# Side-chain replacements in an antibody Fv against elongation factor 1-beta

The target was elongation factor 1-beta from Archaeoglobus fulgidus, a nucleotide exchange factor in protein synthesis. The site comprised several beta strands and two loops, with hydrophobic and charged residues side by side.

Target sequence: MGSVMMKIRVMPSDVDVDLNEVLEKIKNIQMEGVEIRDSAIQPIAFGLKAIVLMAVMPDMEGIGDRYIEEIGKIEGVESVEIEDMELL

Starting Fv: VH: QVQLVQSGAEVKKPGSSVKVSCKASGGTSRRYAISWVRQAPGQGLEYLGYIVPNKGTTNYNEKFKGRVTITADKSTSTAYMELSSLRSEDTAVYYCARDELFSGSIPSYRNVWGQGTMVTVSS VL: DVVMTQSPLSLPVTLGQPASISCRSSQSLQDKFGYNLLNWFQQRPGQSPRRLIYKVSSRDSGVPDRFSGSGSGTDFTLKISRVEAEDVGVYYCMQLGADPHTFGQGTKLEIK

Co-folded model of the target and the binder:
């Protein structure tokens, strides 16, 4: 039984969004087996930023999609995109 | 569709200051940042700094530390760049650029530039 | 400051032929997630610059698919698969990986 590492980009709905608050809410998502290995607030343009995550989870059908969906429910999140996936 | 209109050309003496304006008109996202870039005659582009008007946060190129001030007036949709203690090497076209979030993914970020403002520093 | 070095500085190209512009940074632009924070801009004669590509390889809205970007770490490339007359201008790379953000010196593309 293996694990998957996902690189996830979380785009804010507005420049006013407190990305640190959003990141804290992401960290509080209760999903068994999902672990955030690393996170950062990344510049994408002059003064515009996004959250990037490296999350590890069981290689199980649907768990990644559910995690993405839970992130998307957070106030201030415009979109959630999987940038890369890797079997561990 | 947003357009950025900058103030007119200026001729300044060394040691003085210049304040360039950048007014947005047209279709609007309220989710934007304004940056300033200059280009000396026959030369490349040089970053000065940016402002996020809704937060008031700024970032400056340390090369211009103490000489550049970037401000914004949200009520008039206008950003300003002031450069003080002017030298002849400050002669350049000064551009403002606006980065907007549209709704949706990263490809929805729009980058729009003003027409440029020539600032000439001579005695 | 991160120095961005472009080559060539002048690039004469025959219409319909490919063009390639190199950009090298004085330090890696790769962040801890493997993203490289590098953009490309085009400045047509007498015009303001416009962004073509962000994050190495993502085309801005309205940019033709004949433009492509690639690279990582310290070495980046902008390619034009078939040069058209409207592609004449100066091309700049710019890094956002370090403060201050810095541009390359530019590559002037001309039709020969």
């Amino acid at each position: 039984m293996g694990s998957v590492m996902m690189k996830i980009r979380v785009m804010p709905s507005d420049v006013d969004v407190d990305l640190n608050e959003v990141l804290e809410k992401i960290k509080n998502i209760q999903m068994e087996g999902v672990e955030i290995r690393d996170s950062a607030i990344q510049p994408i343009a002059f003064g515009l930023k996004a959250i990037v995550l490296m999350a590890v989870m069981p290689d199980m059908e649907g768990i990644g999609d559910r995690y993405i969906e839970e992130i998307g429910k957070i106030e201030g999140v415009e979109s959630v995109e999987i940038e890369d996936m890797e079997l561990l | 569709q947003v357009q950025l209109v900058q103030s007119g050309a200026e001729v300044k003496k060394p040691g003085s200051s210049v304040k360039v304006s950048c007014k947005a008109s047209g279709g609007t996202s309220r989710r934007y940042a304004i940056s300033w870039v200059r280009q000396a005659p026959g030369q490349g582009l040089e970053y000065l700094g940016y402002i996020v008007p809704n937060k008031g946060t700024t970032n400056y190129n340390e090369k211009f530390k103490g000489r550049v001030t970037i401000t914004a007036d949200k009520s008039t949709s206008t950003a300003y760049m002031e450069l003080s203690s002017l030298r002849s090497e400050d002669t350049a076209v000064y551009y403002c650029a606006r980065d907007e979030l549209f709704s949706g993914s990263i490809p929805s970020y729009r980058n729009v530039w003003g027409q440029g403002t020539m600032v000439t520093v001579s005695s | 400051d991160v120095v961005m070095t472009q080559s060539p500085l002048s690039l004469p190209v025959t219409l319909g032929q490919p063009a390639s512009i190199s950009c090298r940074s004085s330090q890696s632009l790769q962040d801890k997630f493997g993203y490289n924070l590098l953009n490309w801009f085009q400045q047509r004669p007498g015009q303001s610059p416009r962004r073509l590509i962000y994050k190495v390889s993502s085309r801005d809205s309205g940019v033709p698919d004949r433009f492509s970007g690639s690279g990582s770490g310290t070495d980046f490339t902008l390619k034009i698969s078939r040069v058209e007359a409207e592609d004449v201008g100066v091309y700049y790379c710019m890094q956002l990986g370090a403060d201050p953000h810095t541009f390359g010196q530019g590559t002037k593309l001309e039709i020969k």

Residues were numbered sequentially along each chain. All structures were predicted, and effects on binding were computed from them rather than measured. Each round modified the best design so far, called the parent.

## Round 1: heavy-chain Y32F

Heavy-chain Tyr32 only grazed target Val15. Computed binding held level with phenylalanine, and the parent was kept. The new ring grazed the same residue, suggesting that the hydroxyl contributed little.

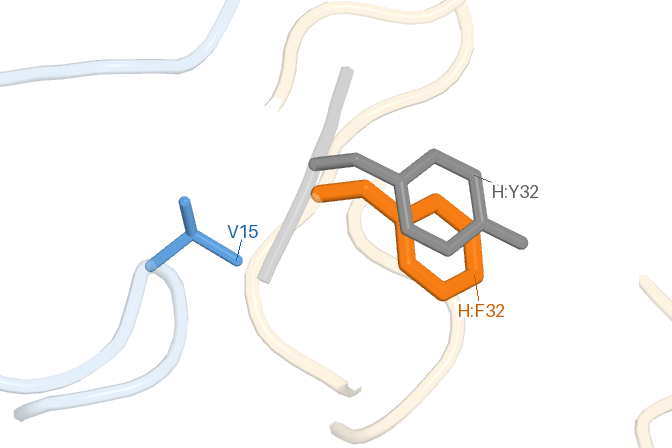
Heavy-chain Y32F beside target Val15, with the old side chain gray, the new one orange and target residues blue. The close-ups each come from a single predicted structure, whose polar contacts are dashed; some don't hold up in repeat predictions, and the text doesn't count them.

## Round 2: heavy-chain G104Y, light-chain F33N and K55Q

The heavy-chain Gly104 backbone hydrogen-bonded to target Glu78. Light-chain Phe33 covered a target strand patch including Ala40, Val52 and Met54, while light-chain Lys55 paired with target Glu83. Computed binding went down. No reliable pose emerged; losing the aromatic cover was one possible cause.

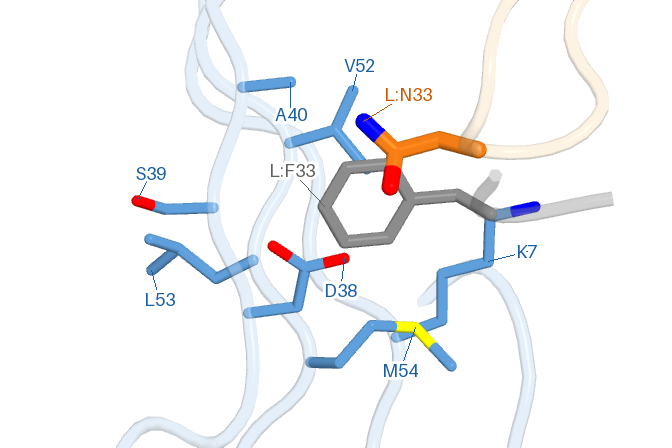
Light-chain F33N with target Ala40, Val52 and Met54.

## Round 3: heavy-chain K55H, light-chain K32H and L96G

Heavy-chain Lys55 touched target Asp16, light-chain Lys32 formed a salt bridge with target Asp38, and light-chain Leu96 met target Ala45. Replacing all three sent computed binding down. The pose was uncertain, though lost charge pairing or hydrophobic contact could have contributed.

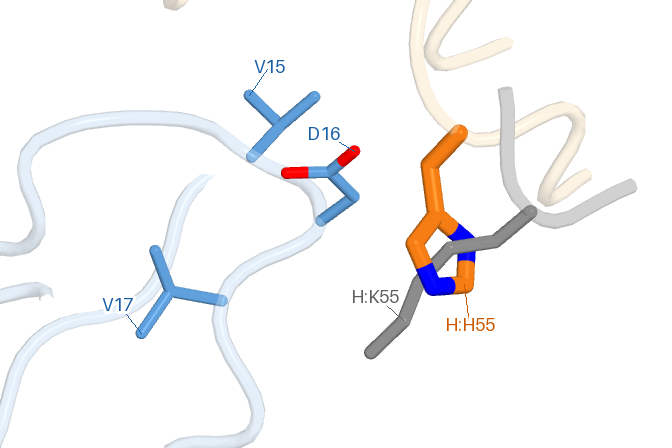
Heavy-chain K55H with target Val15, Asp16 and Val17.

## Round 4: heavy-chain G104H

Heavy-chain Gly104 reached target Glu78 through its backbone. Histidine left computed binding essentially unchanged and was not retained. It also hydrogen-bonded to that glutamate, apparently offering no net advantage.

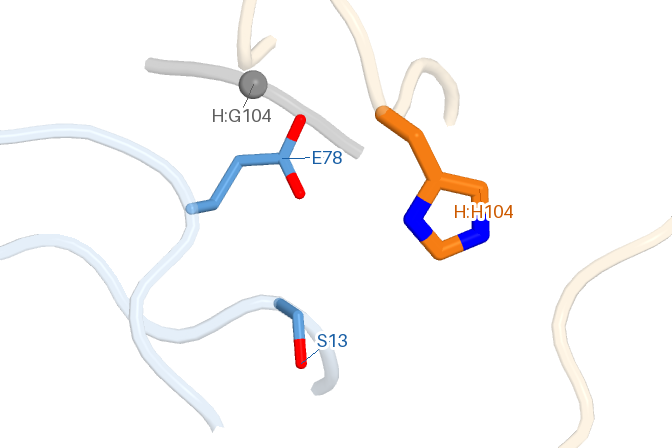
Heavy-chain G104H with target Ser13 and Glu78, the parent overlaid on the new pose.

## Round 5: heavy-chain D99T

Heavy-chain Asp99, in CDR-H3, lay against target Ala45 and Leu48. With threonine, computed binding went down. The complex could not be modelled confidently, leaving the cause unclear.

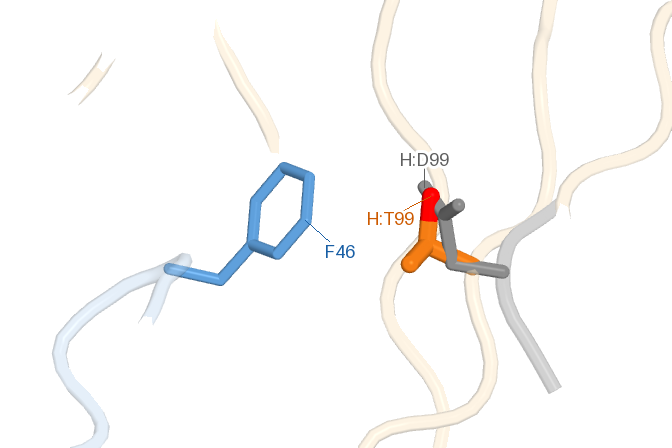
Heavy-chain D99T with target Phe46, the parent overlaid on the new pose.

## Round 6: light-chain D31M

Light-chain Asp31, in CDR-L1, hydrogen-bonded to target Gln42. Computed binding went up, and this variant became the parent. Methionine rested on target Pro43, whose nonpolar ring probably suited it better than a carboxylate. The pose also shifted, and heavy-chain Arg31 gained a salt bridge to target Glu78, so the benefit may have been partly indirect.

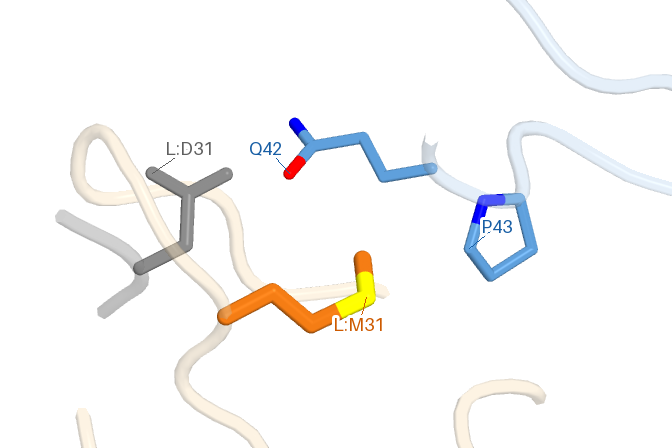
Light-chain D31M with target Gln42 and Pro43.

## Round 7: heavy-chain D99Q and Y109W, light-chain K32I

Heavy-chain Asp99 now touched target Phe46, and heavy-chain Tyr109 touched target Ile44. Light-chain Lys32 paired with target Asp38 and hydrogen-bonded to target Ser39 and Gln42. Computed binding went down sharply. There was no dependable pose, but heavy-chain Asp99 was a suspect, since replacing it alone had already been costly.

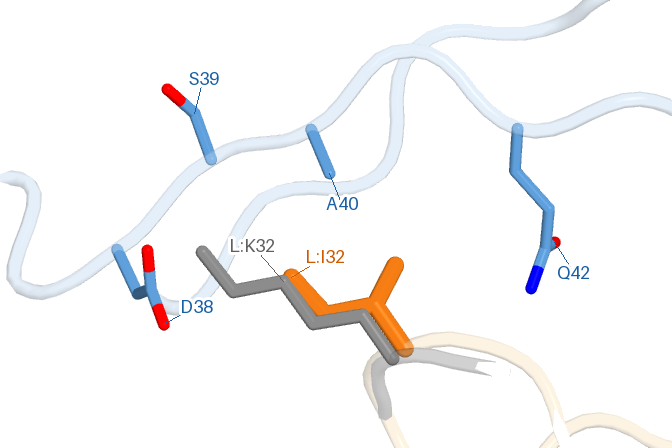
Light-chain K32I with target Asp38, Ser39 and Gln42.

## Round 8: heavy-chain P107F

Heavy-chain Pro107 scarcely reached target Glu81. Computed binding stayed about the same, and the parent stood. Phenylalanine met target Ala45 and Phe46, but heavy-chain Phe102 lost contact with target Pro12 and Leu48, perhaps cancelling the gain.

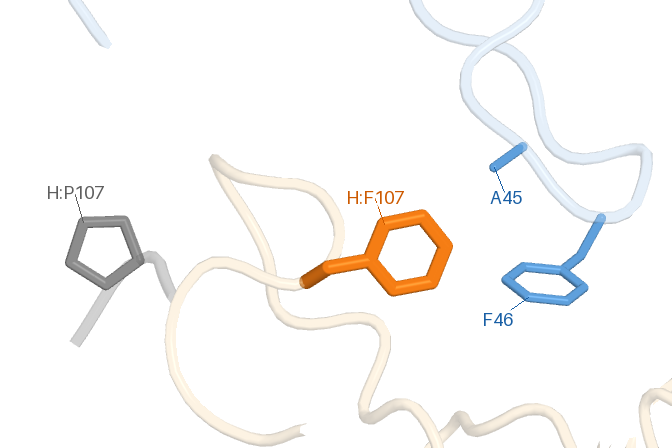
Heavy-chain P107F with target Ala45 and Phe46, the parent overlaid on the new pose.

## Round 9: heavy-chain K55Y and F102N, light-chain F33Y

Heavy-chain Lys55 paired with target Asp16, heavy-chain Phe102 contacted target Pro12, Asp14, Val15 and Leu48, and light-chain Phe33 covered the strand patch. The replacements made no clear difference to computed binding and were dropped. In a shifted pose, heavy-chain Tyr55 met target Asp14 and Val15, possibly compensating for the nearly detached heavy-chain Asn102. Light-chain Tyr33 kept a ring on target Val52 and Met54.

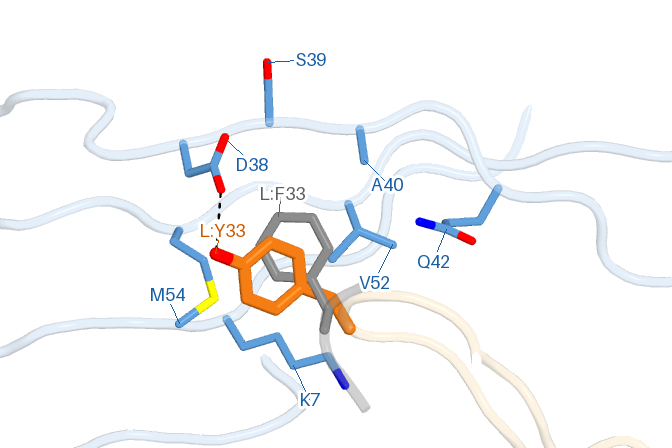
Light-chain F33Y with target Asp38, Val52 and Met54.

## Round 10: heavy-chain N54Q and Y109I, light-chain Y35F

Heavy-chain Asn54 brushed target Asp14, and heavy-chain Tyr109 met target Ile44. Light-chain Tyr35 contacted target Lys7, Gln42 and Val52 and hydrogen-bonded to target Glu83. Computed binding held steady, leaving the parent in place. Neither new heavy-chain residue made a lasting contact, while light-chain Phe35 touched target Gln42 and Ile44. The old contacts appeared replaceable.

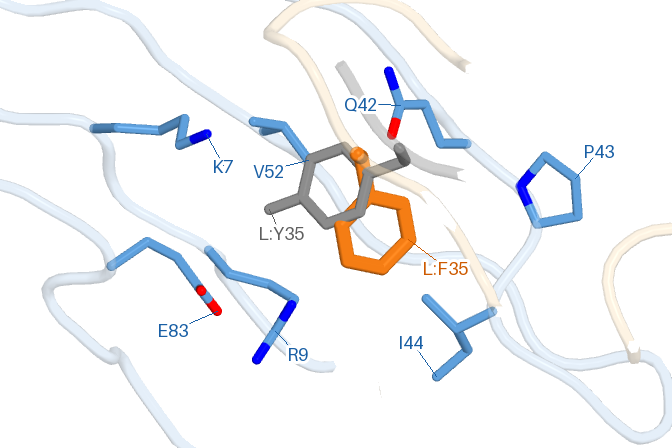
Light-chain Y35F with target Gln42, Ile44 and Glu83.

## Round 11: heavy-chain S35Q

Heavy-chain Ser35 made marginal contact with target Phe46. Glutamine hardly moved computed binding and was not kept. It reached the ring more fully, but a polar amide probably gained little there.

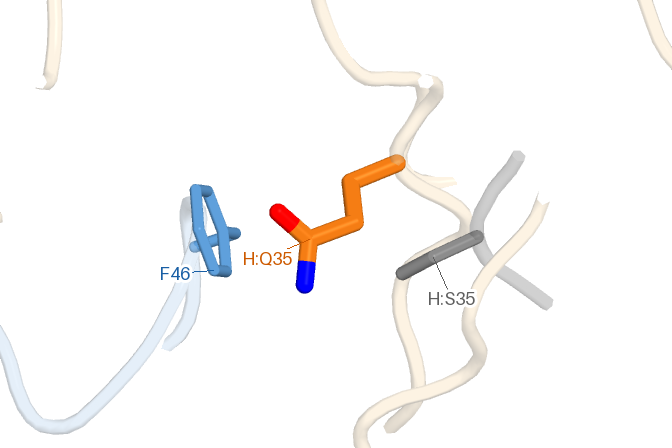
Heavy-chain S35Q with target Phe46.

## Round 12: heavy-chain D99Y

Heavy-chain Asp99 sat against target Phe46. Tyrosine brought computed binding down. It touched the same ring, so that contact did not explain the loss. With threonine and glutamine variants also faring poorly, aspartate may have helped shape CDR-H3.

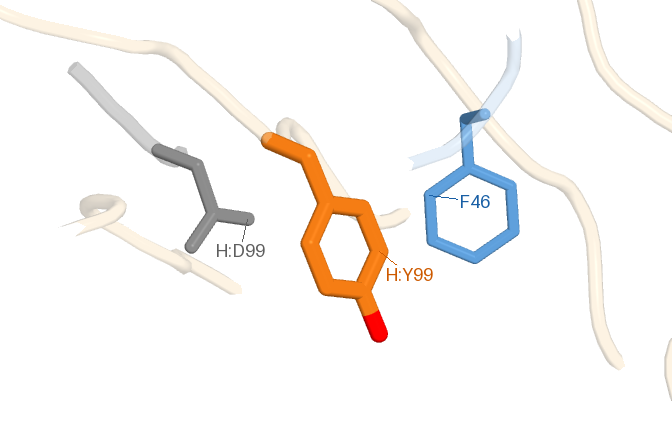
Heavy-chain D99Y with target Phe46.

## Round 13: heavy-chain R31Y, light-chain Y35S and H101Y

Heavy-chain Arg31 bonded to target Glu78 and the target Ser13 backbone. Light-chain Tyr35 lay across the strands, and light-chain His101 had no consistent target contact. Computed binding went up, and all three replacements entered the parent.

Heavy-chain Tyr31 met target Val15, while light-chain Ser35 only skimmed the strands. Light-chain Tyr101 lay against target Phe46 and hydrogen-bonded to its backbone, a dual role suited to a ring bearing a hydroxyl. The new aromatic contacts plausibly helped, although no replacement was tested alone.

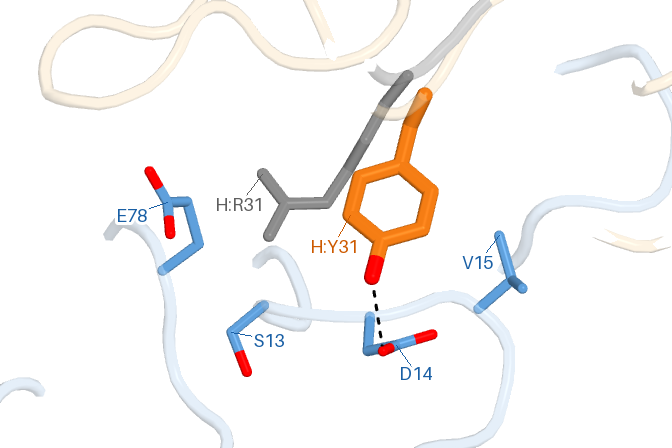
Heavy-chain R31Y with target Ser13, Val15 and Glu78.

## Round 14: light-chain K55E

Light-chain Lys55, in CDR-L2, sat near target Arg9, another positive residue. Reversing the charge sent computed binding up and gave a new parent. Glutamate formed a salt bridge with that arginine. Turning repulsion into attraction apparently outweighed the proximity of the negative target Glu83.

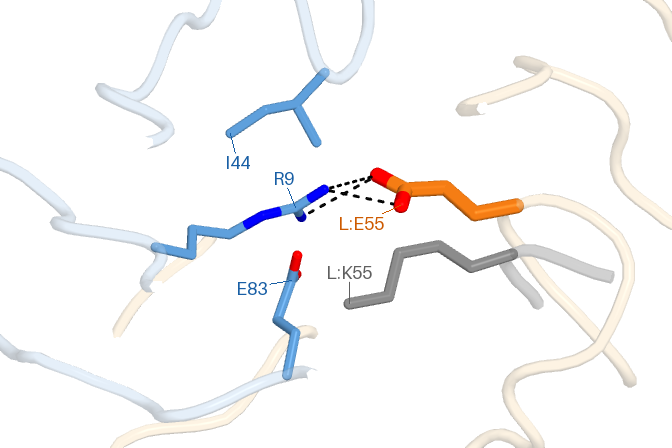
Light-chain K55E with target Arg9 and Glu83.

## Round 15: light-chain L37W

Light-chain Leu37 rested on target Pro43 and Ile44. Computed binding went down with tryptophan. It hydrogen-bonded to the backbone of both residues, but heavy-chain Tyr31 lost contact with target Pro12 and Asp14. The bulkier ring may have disturbed the fit elsewhere.

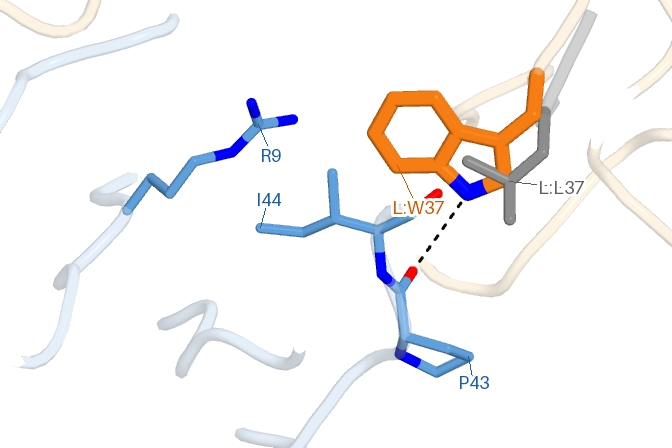
Light-chain L37W with target Arg9, Pro43 and Ile44.

## Round 16: heavy-chain Y31R and Y109L, light-chain F33R

Heavy-chain Tyr31 contacted target Pro12, Asp14, Val15 and Leu48 and hydrogen-bonded to the target Lys49 backbone. Heavy-chain Tyr109 grazed target Ile44 and Ala45, and light-chain Phe33 covered the strand patch. Together, the replacements took computed binding down.

The pose shifted, and heavy-chain Leu109 found no stable contact. Heavy-chain Arg31 paired with target Glu78, and light-chain Arg33 with target Asp38. These salt bridges probably could not repay the lost hydrophobic packing.

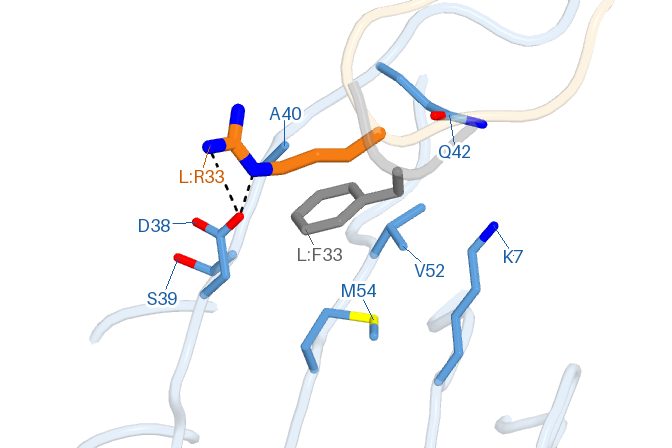
Light-chain F33R with target Asp38, Val52 and Met54.

## The resulting design

The best design came from round 14 and carried heavy-chain R31Y with light-chain D31M, Y35S, K55E and H101Y. Its computed binding was far above that of the starting Fv, and its interface was predicted with moderate confidence.

Final Fv: VH: QVQLVQSGAEVKKPGSSVKVSCKASGGTSRYYAISWVRQAPGQGLEYLGYIVPNKGTTNYNEKFKGRVTITADKSTSTAYMELSSLRSEDTAVYYCARDELFSGSIPSYRNVWGQGTMVTVSS VL: DVVMTQSPLSLPVTLGQPASISCRSSQSLQMKFGSNLLNWFQQRPGQSPRRLIYEVSSRDSGVPDRFSGSGSGTDFTLKISRVEAEDVGVYYCMQLGADPYTFGQGTKLEIK

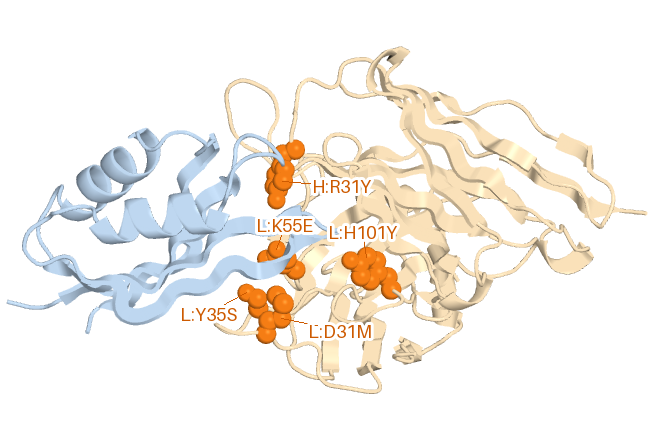
The whole final complex, with the target pale blue, the binder pale orange and side chains differing from the start as orange spheres.

## What this target wanted from a binder

The predictions favored enclosing target Phe46 with aromatic and aliphatic side chains, including heavy-chain Tyr47 and Tyr50 and light-chain Met94, Leu96 and Tyr101. They also favored light-chain Met31 and Leu37 as nonpolar partners for target Pro43, and an acid at light-chain position 55 facing target Arg9.

Support for three other features came only from combined replacements: tyrosine at heavy-chain position 31 near target Val15, an aromatic ring at light-chain position 33 over target Val52 and Met54, and light-chain Lys32 opposite target Asp38.

The predictions argued against replacing heavy-chain Asp99, enlarging light-chain Leu37 to tryptophan, or trading well-packed rings for charged side chains.